Side chains at the interface of a minibinder and dTDP-4-dehydrorhamnose 3,5-epimerase

The starting design is a 69-residue minibinder that rests mainly by its third helix against the target, dTDP-4-dehydrorhamnose 3,5-epimerase.

Target sequence: MKIESAPLQPVKLIKPTPFKDMRGEFVEMYREHMFREAGIHVDYVQDNISTSRKNTIRGLHYQLPPSSQVKLVMVPHGEILDIAVDMRANSSTFGEHFSTVLSAENRHMLYIPTGFAHGFAVLSDEATVYYKCSDYYNPELERGVRWDDPELDISWNISDPILSKKDLKLPLLKNLAEKDLF

Starting binder sequence: GLEQYERDQARLQELVAQVEAAVEAGDKDRAEDAFKRAARSPMMDEDIFEYLFDLAMAKFQGEGFDPSF

Predicted structure:
Amino acid sequence: MKIESAPLQPVKLIKPTPFKDMRGEFVEMYREHMFREAGIHVDYVQDNISTSRKNTIRGLHYQLPPSSQVKLVMVPHGEILDIAVDMRANSSTFGEHFSTVLSAENRHMLYIPTGFAHGFAVLSDEATVYYKCSDYYNPELERGVRWDDPELDISWNISDPILSKKDLKLPLLKNLAEKDLF
Amino acid sequence: GLEQYERDQARLQELVAQVEAAVEAGDKDRAEDAFKRAARSPMMDEDIFEYLFDLAMAKFQGEGFDPSF
């Protein structure tokens, strides 16, 4: 298992080491000691799973204090483009993003710290996304930013996006007030 | 415990049904009230919230329906 700092800190990319034999594949996806040594000190309290069709975009979502969320994202089936966006108003990297492919083939995981928005696009015919959260969902504290925000300039690599009405109504970055940022 | 969890789930199912009924009836104020009560449920999740949001917005778009707190 390798835990690497992404260019957009403190986002981390986690690369497990699969073992293959005649029966198939085994991979250790989480080991608390390895995560703690990499500086990940998180009590995950809720795990979520979703299955979505090709070209689905979910996001970009974050949750404000006092119930801000760390997320650990993995893909047991299929392939996604996973996105983290820096929403910390006073950060030198505010509005910058990191993108990576997470898949059942590569077994990669993305560690998304508090202060970051999260979203993904389904690249395969179907993808199952499993993620762990450090705090419970609270719709009063949930915020978001538009997937196609021109200042974020995210390349989603899909041609026909499918989004919820809720996500299509998310604000542009320039229209977010200071109270709606970290 | 487990009994409170089950009561909270049953209560959320009731509130979801109340939002659905209010939307079908075209009653914006009743839908808004039921939606906000559902949103405060400890059992609320992202998918249920998104479903109710999209349902109400499809009916009441342009009528001042506000699912925020």

Along that helix, binder Glu46, Asp47, Glu50 and Asp54 make polar contacts, while Phe49, Phe53 and Met57 lie across a surface formed by target Tyr137, Pro139, Lys166 and Lys169. Binder Arg40, Met44 and Phe69 meet the target loop spanning Tyr137 to Glu140.

All structures and binding effects here are computed, so they are plausible estimates rather than measurements. Each design adds a mutation to the reference, the best design so far, and is compared with it.

1. Phe49→Ser, in helix 3, has a strongly negative predicted effect. The phenyl ring lies against target Tyr137, Pro139 and Lys166, whereas with serine the binder cannot be placed reliably. A small polar group probably leaves this patch of rings and lysine methylenes uncovered. Phe49 stays.

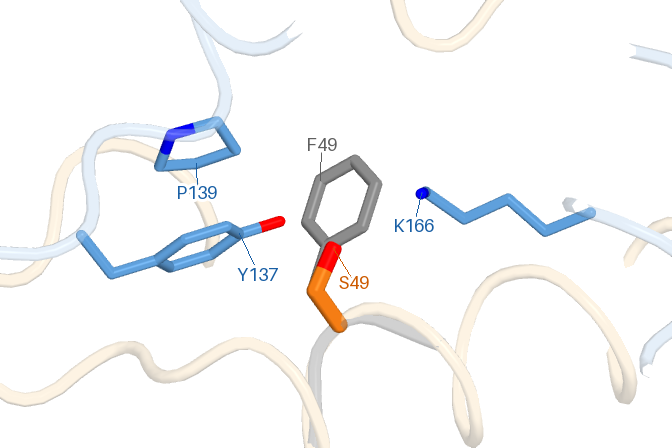
Phe49→Ser laid onto the earlier design's pose, with the old side chain gray, the new one orange, and target Tyr137, Pro139 and Lys166 blue. Only one of the repeated predictions is pictured each time, with dashes for its possible hydrogen bonds; the text counts only contacts that most of the models share.

2. With Asp45→Thr, in the loop before helix 3, predicted affinity is much higher. Either residue only grazes target Tyr137, and binder Asp47 loses its salt bridge to target Arg58, so the contacts do not explain the gain. This design becomes the reference.

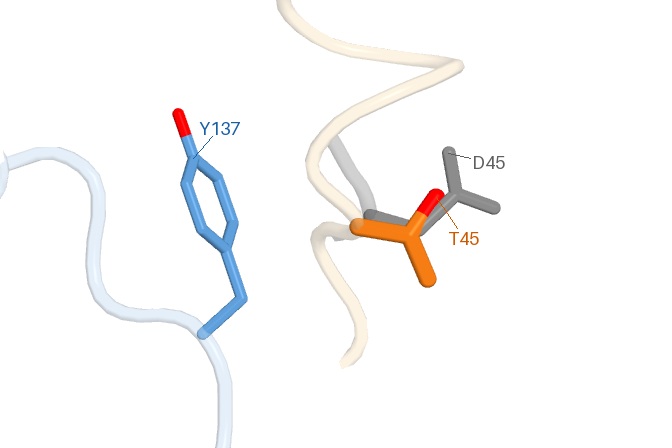
Asp45→Thr beside target Tyr137.

3. Glu46→Leu, early in helix 3, gives much lower predicted affinity. Glutamate hydrogen-bonds to target His61 and Tyr131 and leans on Tyr137; the leucine variant has no dependable placement. Those bonds, which leucine cannot form, seem to outweigh any repulsion from nearby target Glu142. Glu46 is retained.

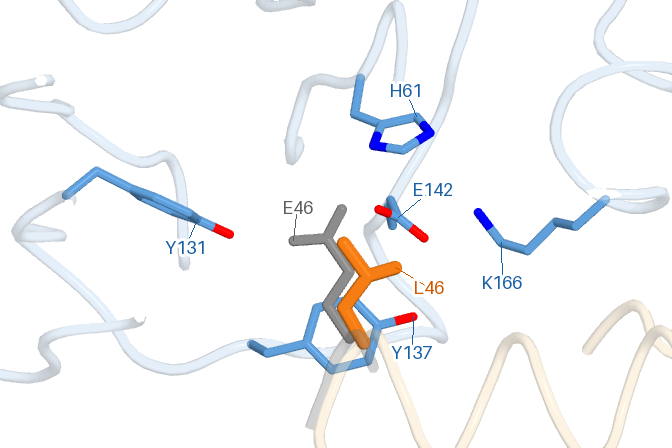
Glu46→Leu among target His61, Tyr131, Tyr137 and Glu142.

4. For Phe69→Asp, at the binder's C-terminus, the predicted effect is negative. Phenylalanine rests on target Pro139 and Glu140, but aspartate finds no lasting partner. A carboxylate is probably a poor match for both the nonpolar proline and the acidic glutamate. The reference is unchanged.

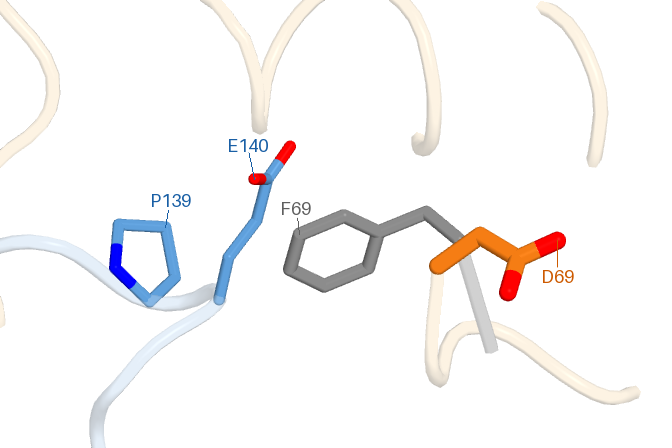
Phe69→Asp with target Pro139 and Glu140.

5. Glu46→Pro lowers predicted affinity. Proline still touches target Tyr137 but gives up the hydrogen bonds to His61 and Tyr131, the likely cause of the decline. Binder Asp47 regains its salt bridge to target Arg58 without making up the difference, and the mutation is dropped.

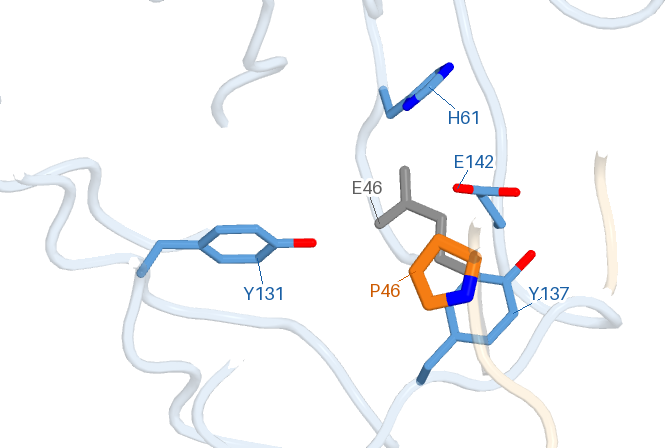
Glu46→Pro near target His61, Tyr131, Tyr137 and Glu142.

6. Asp54→Ser, further along helix 3, has a large negative predicted effect. Aspartate sits against target Ser164 and Lys165 and hydrogen-bonds to the backbone of Lys165 and Lys166; with serine, the binder's position is uncertain. These lysines begin a target helix, where exposed backbone NH groups suit a carboxylate, and short, neutral serine is probably a poor substitute. Asp54 remains.

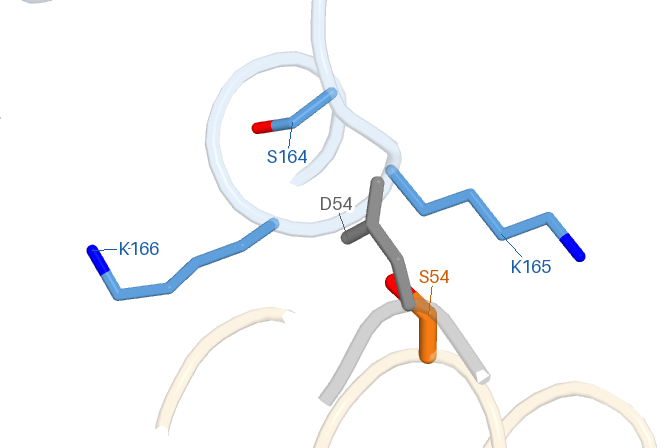
Asp54→Ser with target Ser164, Lys165 and Lys166.

7. After Gln61→Tyr, in the loop beyond helix 3, predicted affinity is far lower. Glutamine brushes target Lys165 and Lys169, and tyrosine brushes only Lys169. Such faint contacts do not account for so large a loss. The reference keeps Gln61.

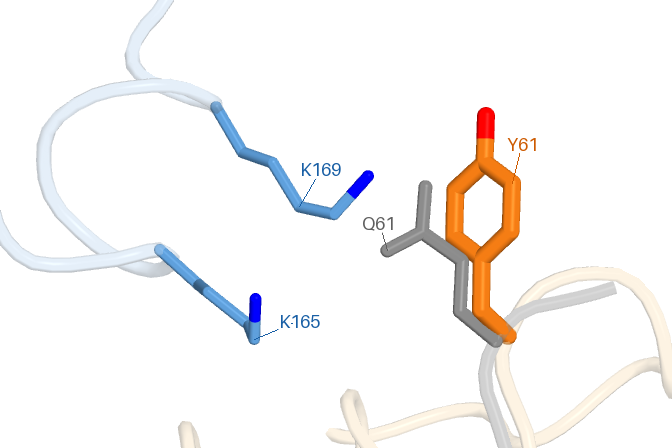
Gln61→Tyr near target Lys165 and Lys169.

8. Phe69→Val has a positive predicted effect. Valine lies on target Pro139 and Glu140, as phenylalanine does. Taken with the aspartate variant, this suggests that the site favors a nonpolar group but needs no aromatic ring, though the contacts leave valine's advantage unexplained. Val69 joins Thr45 in the reference.

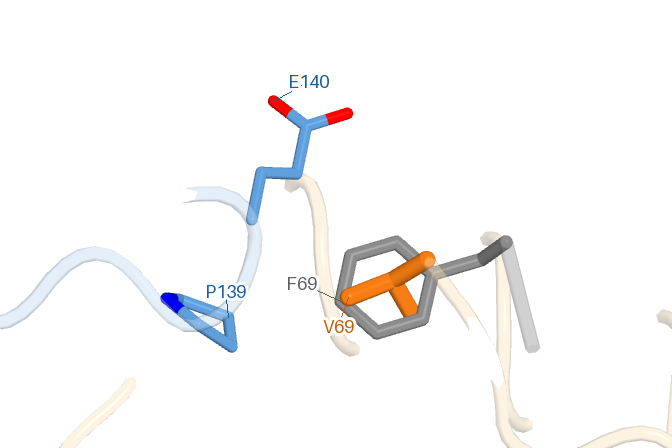
Phe69→Val beside target Pro139 and Glu140.

9. Phe49→Thr sharply lowers predicted affinity. Threonine still meets target Tyr137 and Lys166 and adds a hydrogen bond to Tyr137, but no longer reaches Pro139. Binder Ala39 now touches that proline, while binder Met44, Ala58 and Val69 lose their packing against target Tyr137, Lys165 and Pro139, respectively. As with serine, a small hydroxyl side chain seems unable to replace the broad ring, so Phe49 is kept.

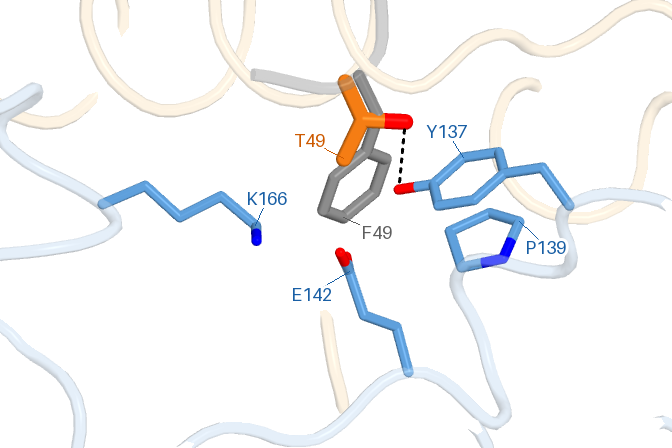
Phe49→Thr among target Tyr137, Pro139, Glu142 and Lys166.

10. The predicted effect of Phe53→Ile, in helix 3, is strongly negative. Phenylalanine spans target Lys166 and Lys169, whose long aliphatic stems can lie against a flat ring. Isoleucine reaches only Lys166, probably because it is shorter, and a new contact between binder Met57 and target Lys165 does not compensate. Phe53 stays.

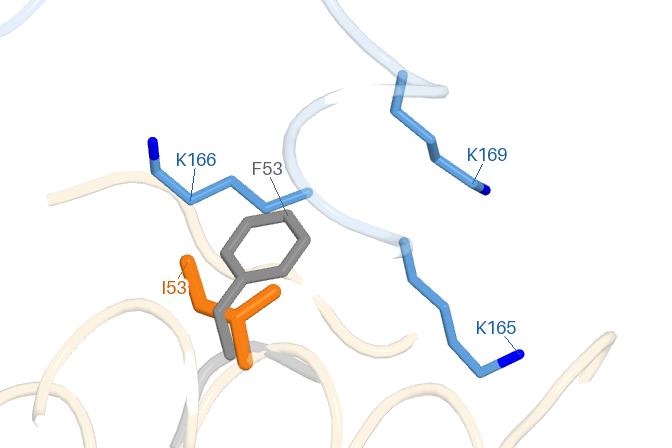
Phe53→Ile with target Lys165, Lys166 and Lys169.

11. Glu46→Leu, now on the reference carrying Val69, again gives much lower predicted affinity. This time leucine settles against target His61 and Tyr137, but without glutamate's hydrogen bonds to His61 and Tyr131. Binder Asp47 pairs with target Arg58 again, while binder Ala58 leaves target Lys165. Filling this polar site is apparently no substitute for bonding to it, and the reference stands.

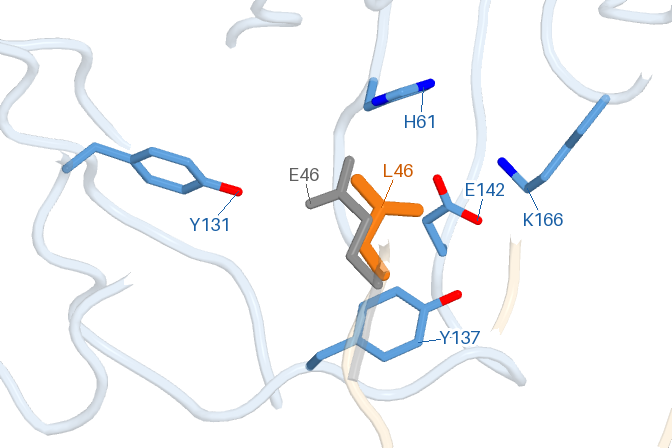
Glu46→Leu with target His61, Tyr131, Tyr137 and Glu142.

12. With Asp47→Phe, in helix 3, predicted affinity is higher. In the reference, aspartate has no stable target contact, whereas phenylalanine lies against Asn48 and Ser50 on a target strand. The ring probably helps by covering unused surface, since even polar residues offer area for packing. Phe47 is carried forward.

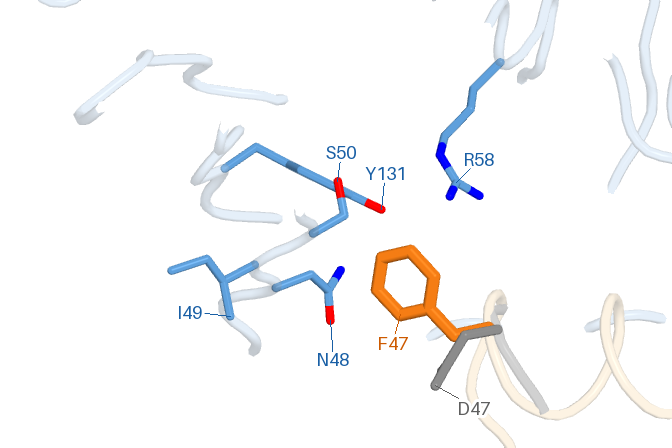
Asp47→Phe near target Asn48, Ile49, Ser50 and Arg58.

13. Phe53→Met has a negative predicted effect. Like isoleucine, methionine keeps the contact with target Lys166 and loses Lys169, while binder Met57 picks up target Lys165. Being nonpolar thus appears insufficient here without the breadth to span Lys166 and Lys169. The mutation is set aside.

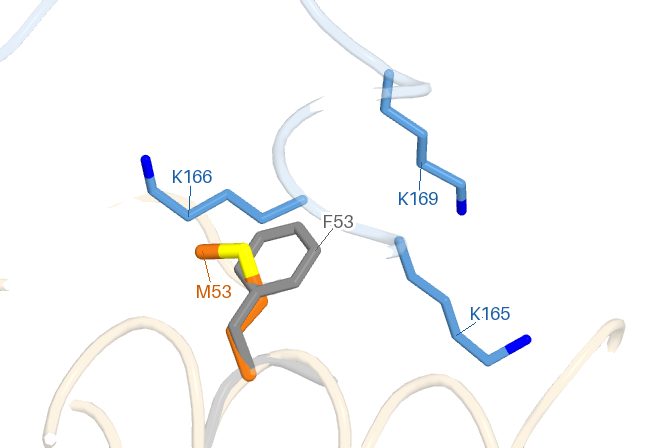
Phe53→Met beside target Lys165, Lys166 and Lys169.

14. Glu50→Leu, in helix 3, leaves predicted affinity far lower. Glutamate forms a salt bridge with target Arg58, hydrogen-bonds to Ser164 and rests against Ser164 and Lys166. With leucine, no trustworthy arrangement of the complex emerges. The polar bonds seem worth the closeness to negatively charged target Asp167, and Glu50 remains.

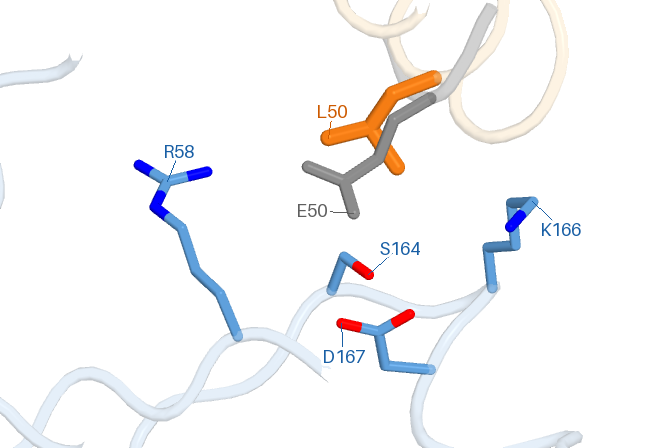
Glu50→Leu among target Arg58, Ser164, Lys166 and Asp167.

15. For Phe47→Glu, the predicted effect is negative. The packing against target Asn48 and Ser50 disappears, and glutamate holds no consistent contact in its place. Both acids fare worse than phenylalanine, which suggests that covering the strand matters more here than offering a charge. Phe47 is retained.

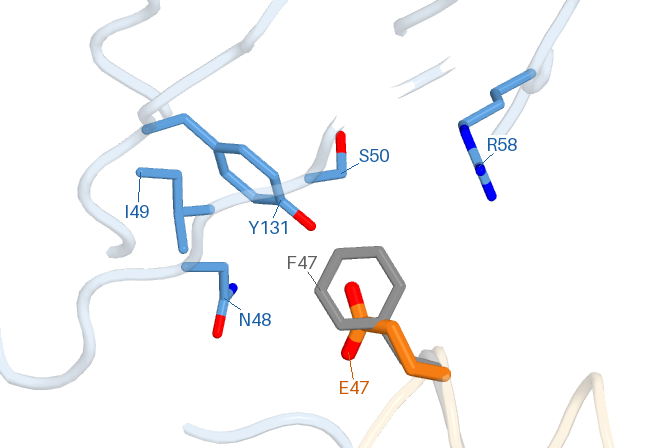
Phe47→Glu near target Asn48, Ile49, Ser50 and Arg58.

The best design overall is design 12, which combines Asp45→Thr, Asp47→Phe and Phe69→Val. Its interface is modelled with confidence, and its predicted affinity is much higher than that of the start.

Final binder sequence: GLEQYERDQARLQELVAQVEAAVEAGDKDRAEDAFKRAARSPMMTEFIFEYLFDLAMAKFQGEGFDPSV

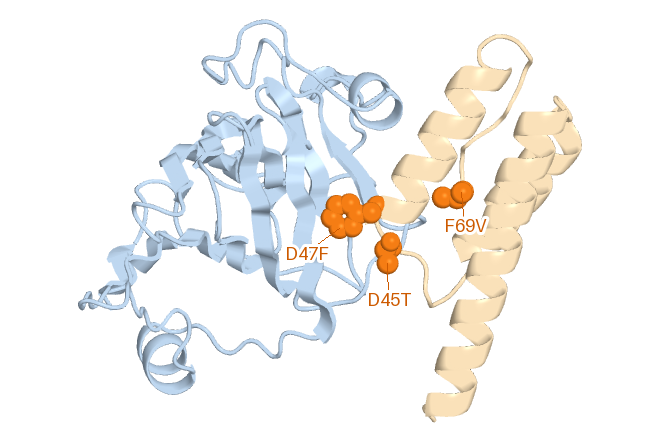
The final complex, with the target pale blue, the binder pale orange, and binder Thr45, Phe47 and Val69 as orange spheres.

Against this target, the predictions favor a helix that combines well-placed acids with aromatic rings. The acids are binder Glu46 for target His61 and Tyr131, Glu50 for target Arg58 and Ser164, and Asp54 for the target backbone at Lys165 and Lys166. The rings are binder Phe47 over target Asn48 and Ser50, Phe49 over target Tyr137, Pro139 and Lys166, and Phe53 across target Lys166 and Lys169. In the binder's loops, they favor a compact nonpolar valine at 69 and, for unclear reasons, threonine over aspartate at 45 and glutamine over tyrosine at 61. They disfavor removing the carboxylates at 46, 50 and 54, trading the rings at 49 and 53 for smaller side chains, and placing acids at 47 or 69.